Substitutions in a nanobody against L-2-amino-thiazoline-4-carboxylic acid hydrolase

The target is an L-2-amino-thiazoline-4-carboxylic acid hydrolase from the Terrabacteria group, possibly a single domain of it, and the binder is a 118-residue nanobody.

Target sequence: MAEDMTDKMADKMADQMAEQMADQMADQMADQMTDQMADQMTEQTVKEMAEQKENKPRSRHSIVTNEPSIKNPIIQAVRGQLEQRAAWLYLLCDEAGKRGLEWKDFGSAAIKRCGLSQGNDLIKTGGTNSLTGLRKTLFTKPAQWVFEMKIRKSTDKVLAIDFHYCPLVKAWQKAGCTDEEIADLCDIAMCGDHGIGEAYGGKLKLLKSIAKGDEVCRLYYYK

Starting nanobody: EVQLQESGGGLVQAGGSLRLSCAASGSININYLMGWYRQAPGKQREVVAVIDYGGNAYYVDSVKGRFTISRDNAKNTVYLQMNSLKPEDTAVYYCNVINIERLWPGEWGKGTLVTVSS

Predicted complex (target, then binder):
């Protein structure tokens, strides 16, 4: 670990570089993925239409269904990093609970602080607290592929997004969490998204949740 | 800044094997993915395999079961073991890094040519 760099200095440099390079790197990464994924996405769309007509979410042991359709190995590797983060959240909460702490309150408070900080950094990166700015800085094309997002509405005052896949939920499924544990962990993780919404001067509603048995997570930011 | 050098390409008969190496000269840490890409004549560059710092590997379907990506963190080197090679594997192979937090690749090198003859 580099002991000489502060977290604030590293975060600042990363944010500035990310903004200046985000469009360039997103375009480069999107070009690589777009060519490989264009045929996959067309085939996927036809398959999804057929499956929607015949099948609903179908877990035999759980109400939570959560399966990705995008197979690109860069996307899978990024999902793996998010899965590791989600697994650590669960394990920390589990150990806190074993030690008599109210682990849901503990986790929610911690993740809310992360979300407020992240939201402030995103505003700095984008130079605006508009919800269009939030879409551009947080919900980039790579992020959209990782969570298989569909942007439903994007204005300065409203941002509505459906997530068709959640790597966090996948990590908790792999860890053997119950449906109740997955729902609770999702509530904790959503405190981060609530914190981001608050930093932008708005609010977030979660209208549908994969963790609670819906086919999508439906996020609705508004100011 | 990370600099990368690919090596190990060559001419091989179909069904044969090659092992590619990618030596990094800069610091590689937990925040980097490393990947192998290829560009066949007249085609766009495509990702083939990706490995994270912890050694978790991911592949495109066309090479699954035939190619193995691995890394040696002590040597700061990534490998691509290519078995059961086919003529359609003929390409220039490149390695690169992607910083997970910044989502940008490094600069591309010259690559190493792999030719698979029938």
């Amino acid at each position: 670990m580099a002991e000489d760099m502060t977290d604030k200095m590293a975060d600042k440099m990363a944010d500035q570089m990310a903004e200046q390079m985000a469009d360039q790197m997103a375009d480069q990464m999107a070009d690589q993925m777009t060519d490989q994924m264009a045929d996959q996405m067309t085939e996927q769309t036809v398959k999804e239409m057929a499956e929607q007509k015949e099948n609903k979410p179908r877990s035999r042991h759980s109400i939570v269904t959560n399966e990705p359709s995008i197979k690109n190995p860069i996307i899978q590797a990024v999902r793996g990093q998010l899965e590791q983060r989600a697994a650590w959240l669960y394990l920390l909460c589990d150990e806190a609970g074993k030690r008599g702490l109210e682990w849901k309150d503990f986790g929610s408070a911690a993740i809310k602080r992360c979300g407020l900080s992240q939201g402030n950094d995103l505003i700095k990166t984008g130079g605006t607290n508009s919800l269009t700015g939030l879409r551009k800085t947080l919900f980039t094309k790579p992020a959209q592929w990782v969570f298989e997002m569909k942007i439903r509405k994007s204005t300065d005052k409203v941002l509505a997004i459906d997530f068709h896949y959640c790597p966090l939920v996948k990590a908790w499924q792999k860890a053997g969490c119950t449906d109740e544990e997955i729902a609770d962990l999702c509530d904790i993780a959503m405190c981060g998204d609530h914190g981001i919404g608050e930093a932008y001067g708005g609010k977030l509603k979660l209208l549908k949740s994969i963790a609670k048995g819906d086919e999508v997570c439906r996020l609705y930011y508004y100011k | 800044e990370v600099q990368l050098q690919e090596s190990g390409g060559g001419l091989v008969q179909a069904g044969g094997s090659l092992r590619l190496s990618c030596a990094a000269s800069g610091s590689i840490n937990i925040n980097y993915l490393m990947g192998w890409y290829r560009q066949a004549p007249g085609k766009q560059r495509e990702v083939v395999a990706v490995i994270d710092y912890g050694g978790n590997a991911y592949y495109v379907d066309s090479v699954k079961g035939r190619f193995t990506i691995s890394r040696d963190n002590a040597k700061n080197t990534v490998y691509l073991q290519m078995n059961s090679l086919k003529p359609e594997d003929t390409a220039v192979y490149y390695c690169n890094v992607i910083n997970i937090e910044r989502l940008w690749p490094g600069e591309w090198g010259k690559g190493t040519l792999v030719t698979v003859s029938s």

The site centers on a target helix, where Pro73, Ile74 and Ala77 offer a nonpolar surface beside the polar Gln76 and Gln81. The nanobody covers it with CDR and framework residues, while CDR3 also reaches target Met21 and Met25. Numbering is sequential along each chain, with no antibody scheme applied.

All structures and binding changes here are computed, and none has been confirmed by measurement. Each variant is built on and compared with the parent sequence, meaning the best design so far.

1. Y58K/Y59K/L103W is predicted to bind far worse. In the parent sequence, CDR2 Tyr58 rests against target Pro73, Gln76 and Ala77, while binder Tyr59 and Leu103 only graze the target. Lysine may be a poor stand-in for that broad ring, but no reliable pose emerges to show the new contacts.

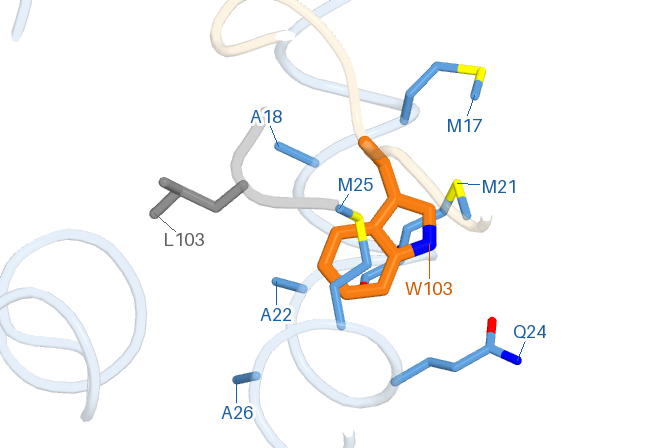
L103W laid onto the parent pose near target Met21, Gln24 and Met25, with the old side chain gray, the new one orange and target residues blue. Here and below, any dashes link polar atoms that lie close in one sampled model; the text follows the consensus of the predictions, so the two can differ.

2. With D52H/Y59T/L103G, predicted affinity decreases sharply, and the binding mode becomes uncertain. CDR2 Asp52 normally hydrogen-bonds to target Gln81, a geometry that the larger histidine may not reproduce. Glycine also removes a CDR3 side chain, so the cause cannot be singled out.

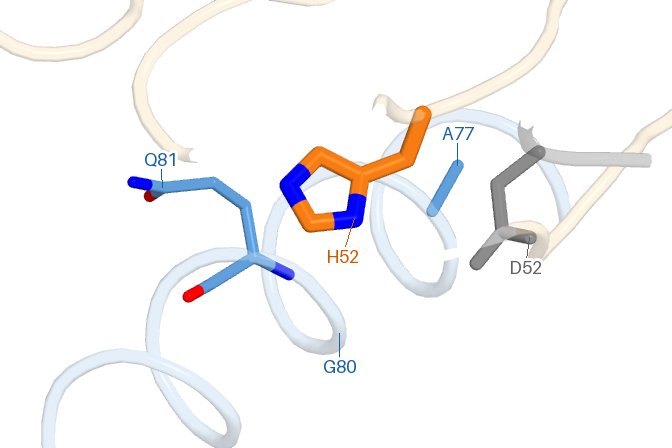
D52H beside target Ala77, Gly80 and Gln81.

3. I30L/Y59D/I98T is a much poorer predicted binder, with no dependable placement. Binder Ile30 has no lasting target contact and Tyr59 only a marginal one, but CDR3 Ile98 lies against target Ile74. The smaller, more polar threonine plausibly suits that hydrophobic neighbor less well.

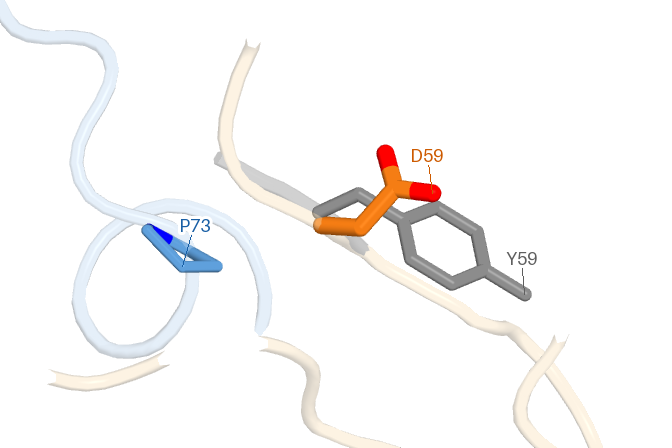
Y59D laid onto the parent pose near target Pro73.

4. I30G/L103I leaves predicted binding essentially unchanged. CDR1 position 30 stays out of steady contact. Where binder Leu103 brushes target Met25 and Pro142, isoleucine settles against target Ile74 and Trp145 in a shifted pose, and binder Tyr53 meets target Asp35. These new contacts bring no net gain, and the starting design remains the parent sequence.

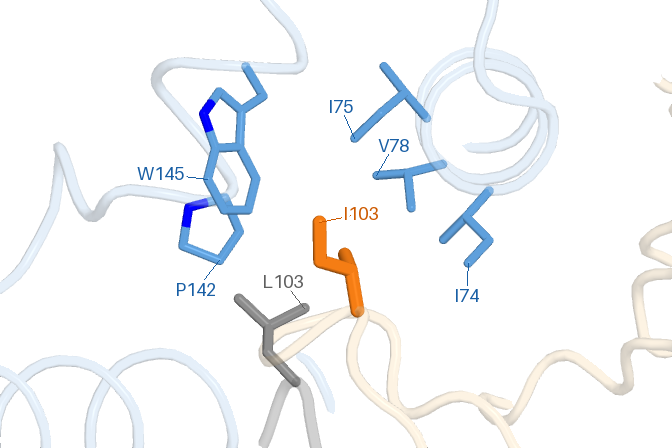
L103I near target Ile74, Pro142 and Trp145, with the old binder laid onto the new pose.

5. L33M/W104S is computed to be strongly unfavorable. CDR1 Leu33 covers target Ala77, and CDR3 Trp104 leans on target Met21. Methionine is more flexible than leucine, and serine offers little nonpolar surface, but without a trustworthy pose their separate effects are unknown.

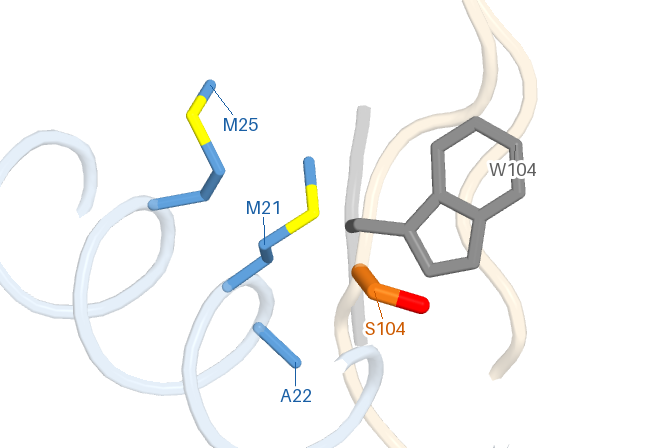
W104S near target Met21, Ala22 and Met25.

6. For Y58R/Y59N/I98L, predicted binding is greatly reduced and the nanobody's position is unresolved. Arginine replaces the ring over target Pro73, Gln76 and Ala77, while leucine changes the branching next to target Ile74. Either could disturb the fit, as could losing the peripheral binder Tyr59.

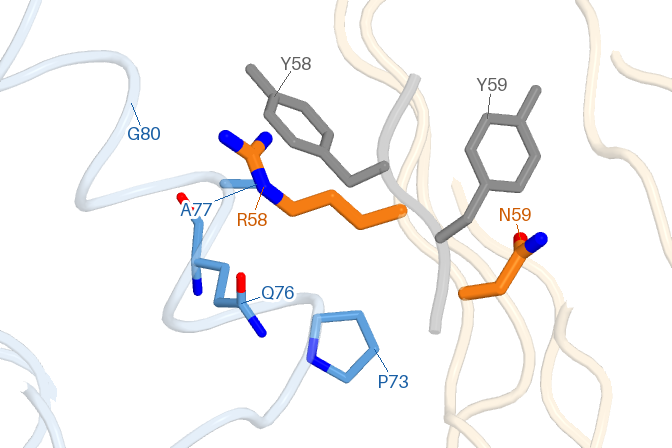
Y58R/Y59N beside target Pro73, Gln76, Ala77 and Gly80.

7. Y58R/L103V is also predicted to bind far worse, with no well-defined complex. Binder Tyr59 and Ile98 are intact this time, and the shortened residue 103 has only faint contacts to lose. Suspicion therefore falls on placing a charge where binder Tyr58 covers the helix.

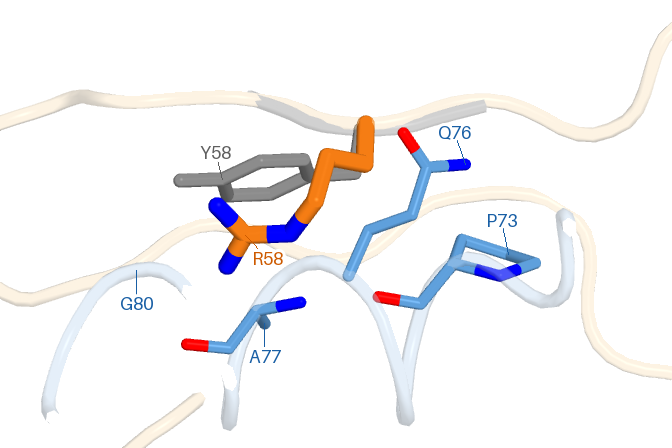
Y58R laid onto the parent pose near target Pro73, Gln76 and Ala77.

8. D52L/L103F lowers predicted affinity steeply and yields no credible pose. Leucine resembles aspartate in shape, but its side chain cannot hydrogen-bond to target Gln81. Phenylalanine adds bulk near target Met25 and Pro142, which may contribute too.

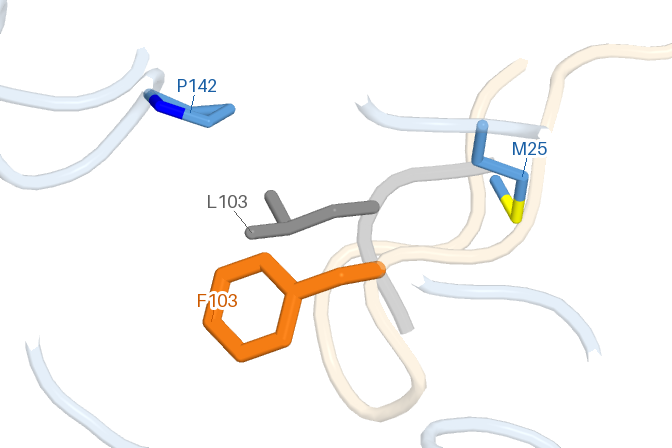
L103F laid onto the parent pose near target Met25 and Pro142.

9. Y58K/I100Q is a far poorer predicted binder, and its contacts cannot be assigned. CDR3 Ile100 only skims target Gln81, whereas binder Tyr58 sits firmly on the helix. The recurring losses with lysine or arginine at 58 suggest that the ring matters, although neither substitution is tested alone.

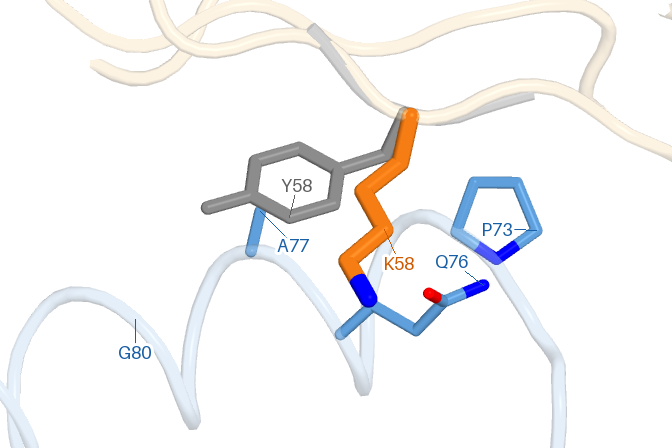
Y58K laid onto the parent pose near target Pro73, Gln76 and Ala77.

10. With I30G/M34V, predicted binding is improved. Neither CDR1 position holds a steady target contact before or after, yet the pose shifts and binder Leu103 comes to rest on target Ile74. The effect is probably indirect, perhaps through loop flexibility or internal packing. I30G also appears in the neutral variant 4, but neither substitution is isolated. Both enter the parent sequence.

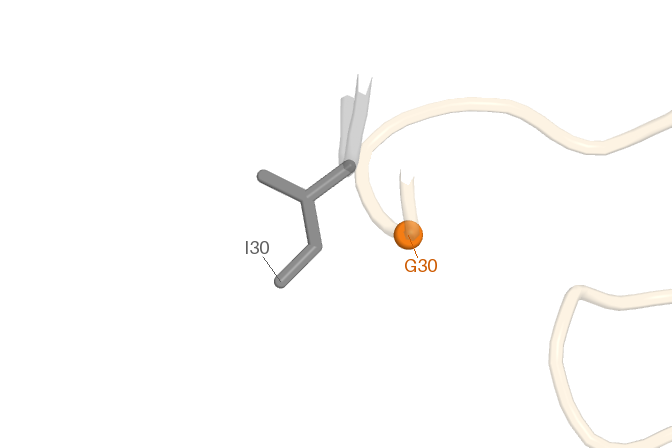
I30G, with no target residue close enough to be drawn.

11. D52Y/R102I/W104L is computed to be highly unfavorable, leaving the pose in doubt. In the new parent sequence, CDR3 Arg102 lightly touches target Met17 and Pro142, and Trp104 skims target Met17, Met21 and Gln24. The likelier cost is replacing binder Asp52 with a ring that may be too long for the hydrogen bond to target Gln81.

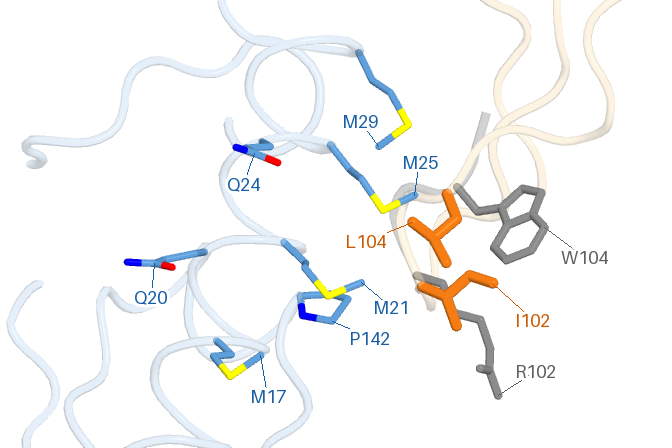
W104L/R102I near target Met17, Met21, Gln24 and Pro142.

12. L33M/Y59F/P105A is predicted to bind worse. Binder Met33 keeps leucine's contact with target Ala77, Phe59 stays peripheral, and Ala105 just reaches target Met37 where proline has no steady partner. However, the pose shifts and binder Leu103 loses its packing against target Ile74. That loss may explain the decline, possibly because removing proline loosens CDR3.

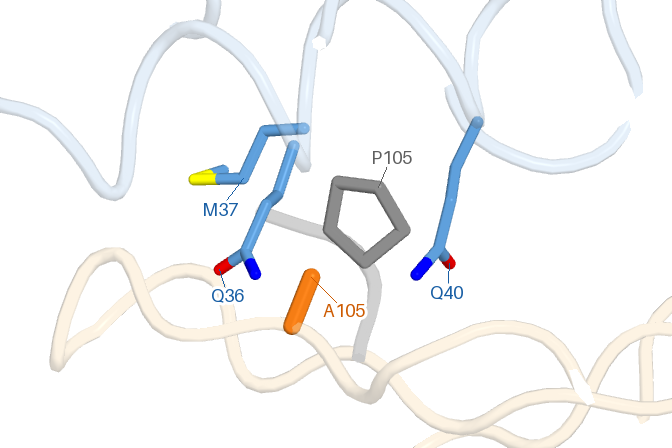
P105A near target Gln36, Met37 and Gln40, with the old binder laid onto the new pose.

13. For L33I/D52T/P105A, predicted affinity decreases greatly, and no stable placement is found. Isoleucine alters the shape presented to target Ala77, and threonine, though polar, may not match aspartate's bond to target Gln81. P105A is again present, so the blame cannot be apportioned.

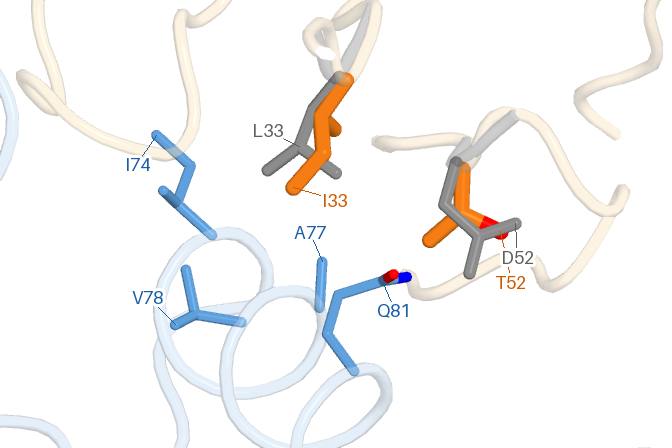
L33I/D52T laid onto the parent pose near target Ile74, Ala77 and Gln81.

14. E101K/R102T/W104E is a better predicted binder. CDR3 positions 101 and 102 still only graze target Pro142, and the faint contacts of 102 and 104 with target Met17, Met21 and Gln24 disappear. The substituted residues' contacts do not explain the gain. In the shifted pose, though, binder Leu103 nestles against target Ile74, Pro142 and Trp145, which may help. Trp104 is evidently dispensable here, and all three substitutions are carried forward.

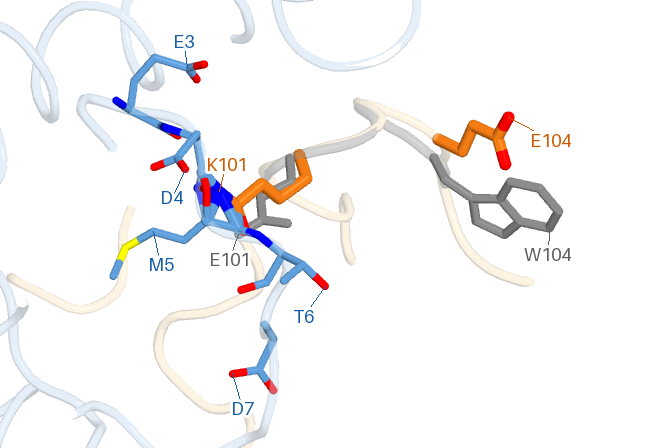
E101K/W104E with target Glu3, Asp4, Met5, Thr6 and Asp7, the old binder laid onto the new pose.

15. N31R/L103R is predicted to bind much worse, without a convincing pose. CDR1 Asn31 has no lasting target contact, whereas binder Leu103 occupies the hydrophobic patch of target Ile74, Pro142 and Trp145. Putting a charge there is the likelier problem, and the parent sequence is kept.

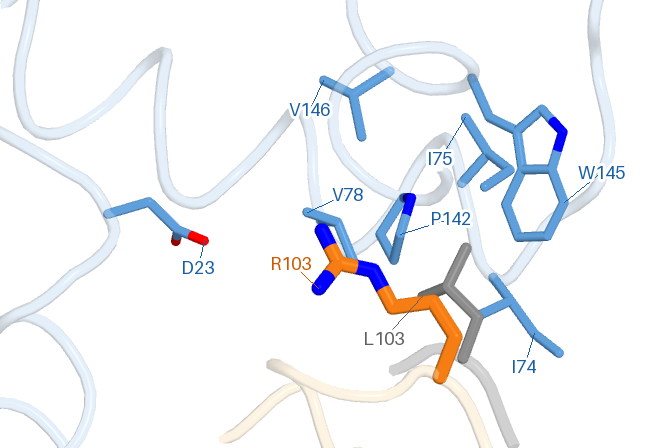
L103R near target Ile74, Val78, Pro142 and Trp145.

The best design overall is variant 14, which carries I30G/M34V/E101K/R102T/W104E. It has a confidently modelled interface and is predicted to bind far better than the starting nanobody.

Final nanobody: EVQLQESGGGLVQAGGSLRLSCAASGSINGNYLVGWYRQAPGKQREVVAVIDYGGNAYYVDSVKGRFTISRDNAKNTVYLQMNSLKPEDTAVYYCNVINIKTLEPGEWGKGTLVTVSS

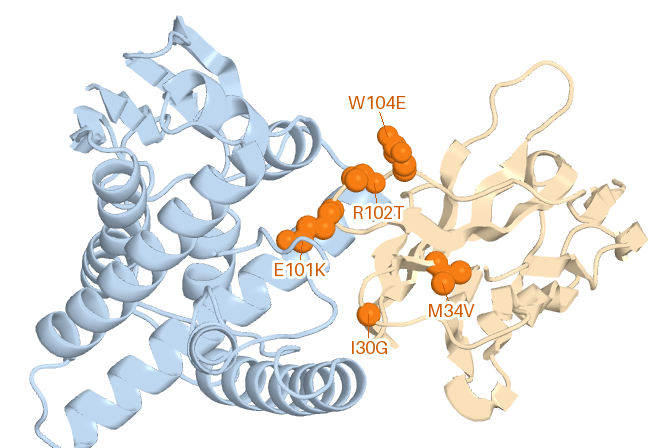
The final complex, with the target pale blue, the binder pale orange and side chains that differ from the start as orange spheres.

The predictions favor nonpolar cover for the target helix. Binder Val47 and Val50 meet target Pro73 and Ile74, with binder Val60 also on Pro73 and Ile98 on Ile74. Binder Leu33 covers target Ala77, and the aromatic Tyr58 spans target Pro73, Gln76 and Ala77. Target Gln81 takes a hydrogen bond from the short, polar Asp52 and packing from Ile100. At binder position 103, a medium-sized aliphatic side chain suits target Ile74, Pro142 and Trp145.

The predictions disfavor positive charge at binder position 58 or 103, replacement of Asp52, and changes to Ile98 or Pro105, although each is inferred from combined substitutions. Both predicted gains come from residues with little or no target contact, so these predictions favor keeping the central contacts and varying the loop residues around them.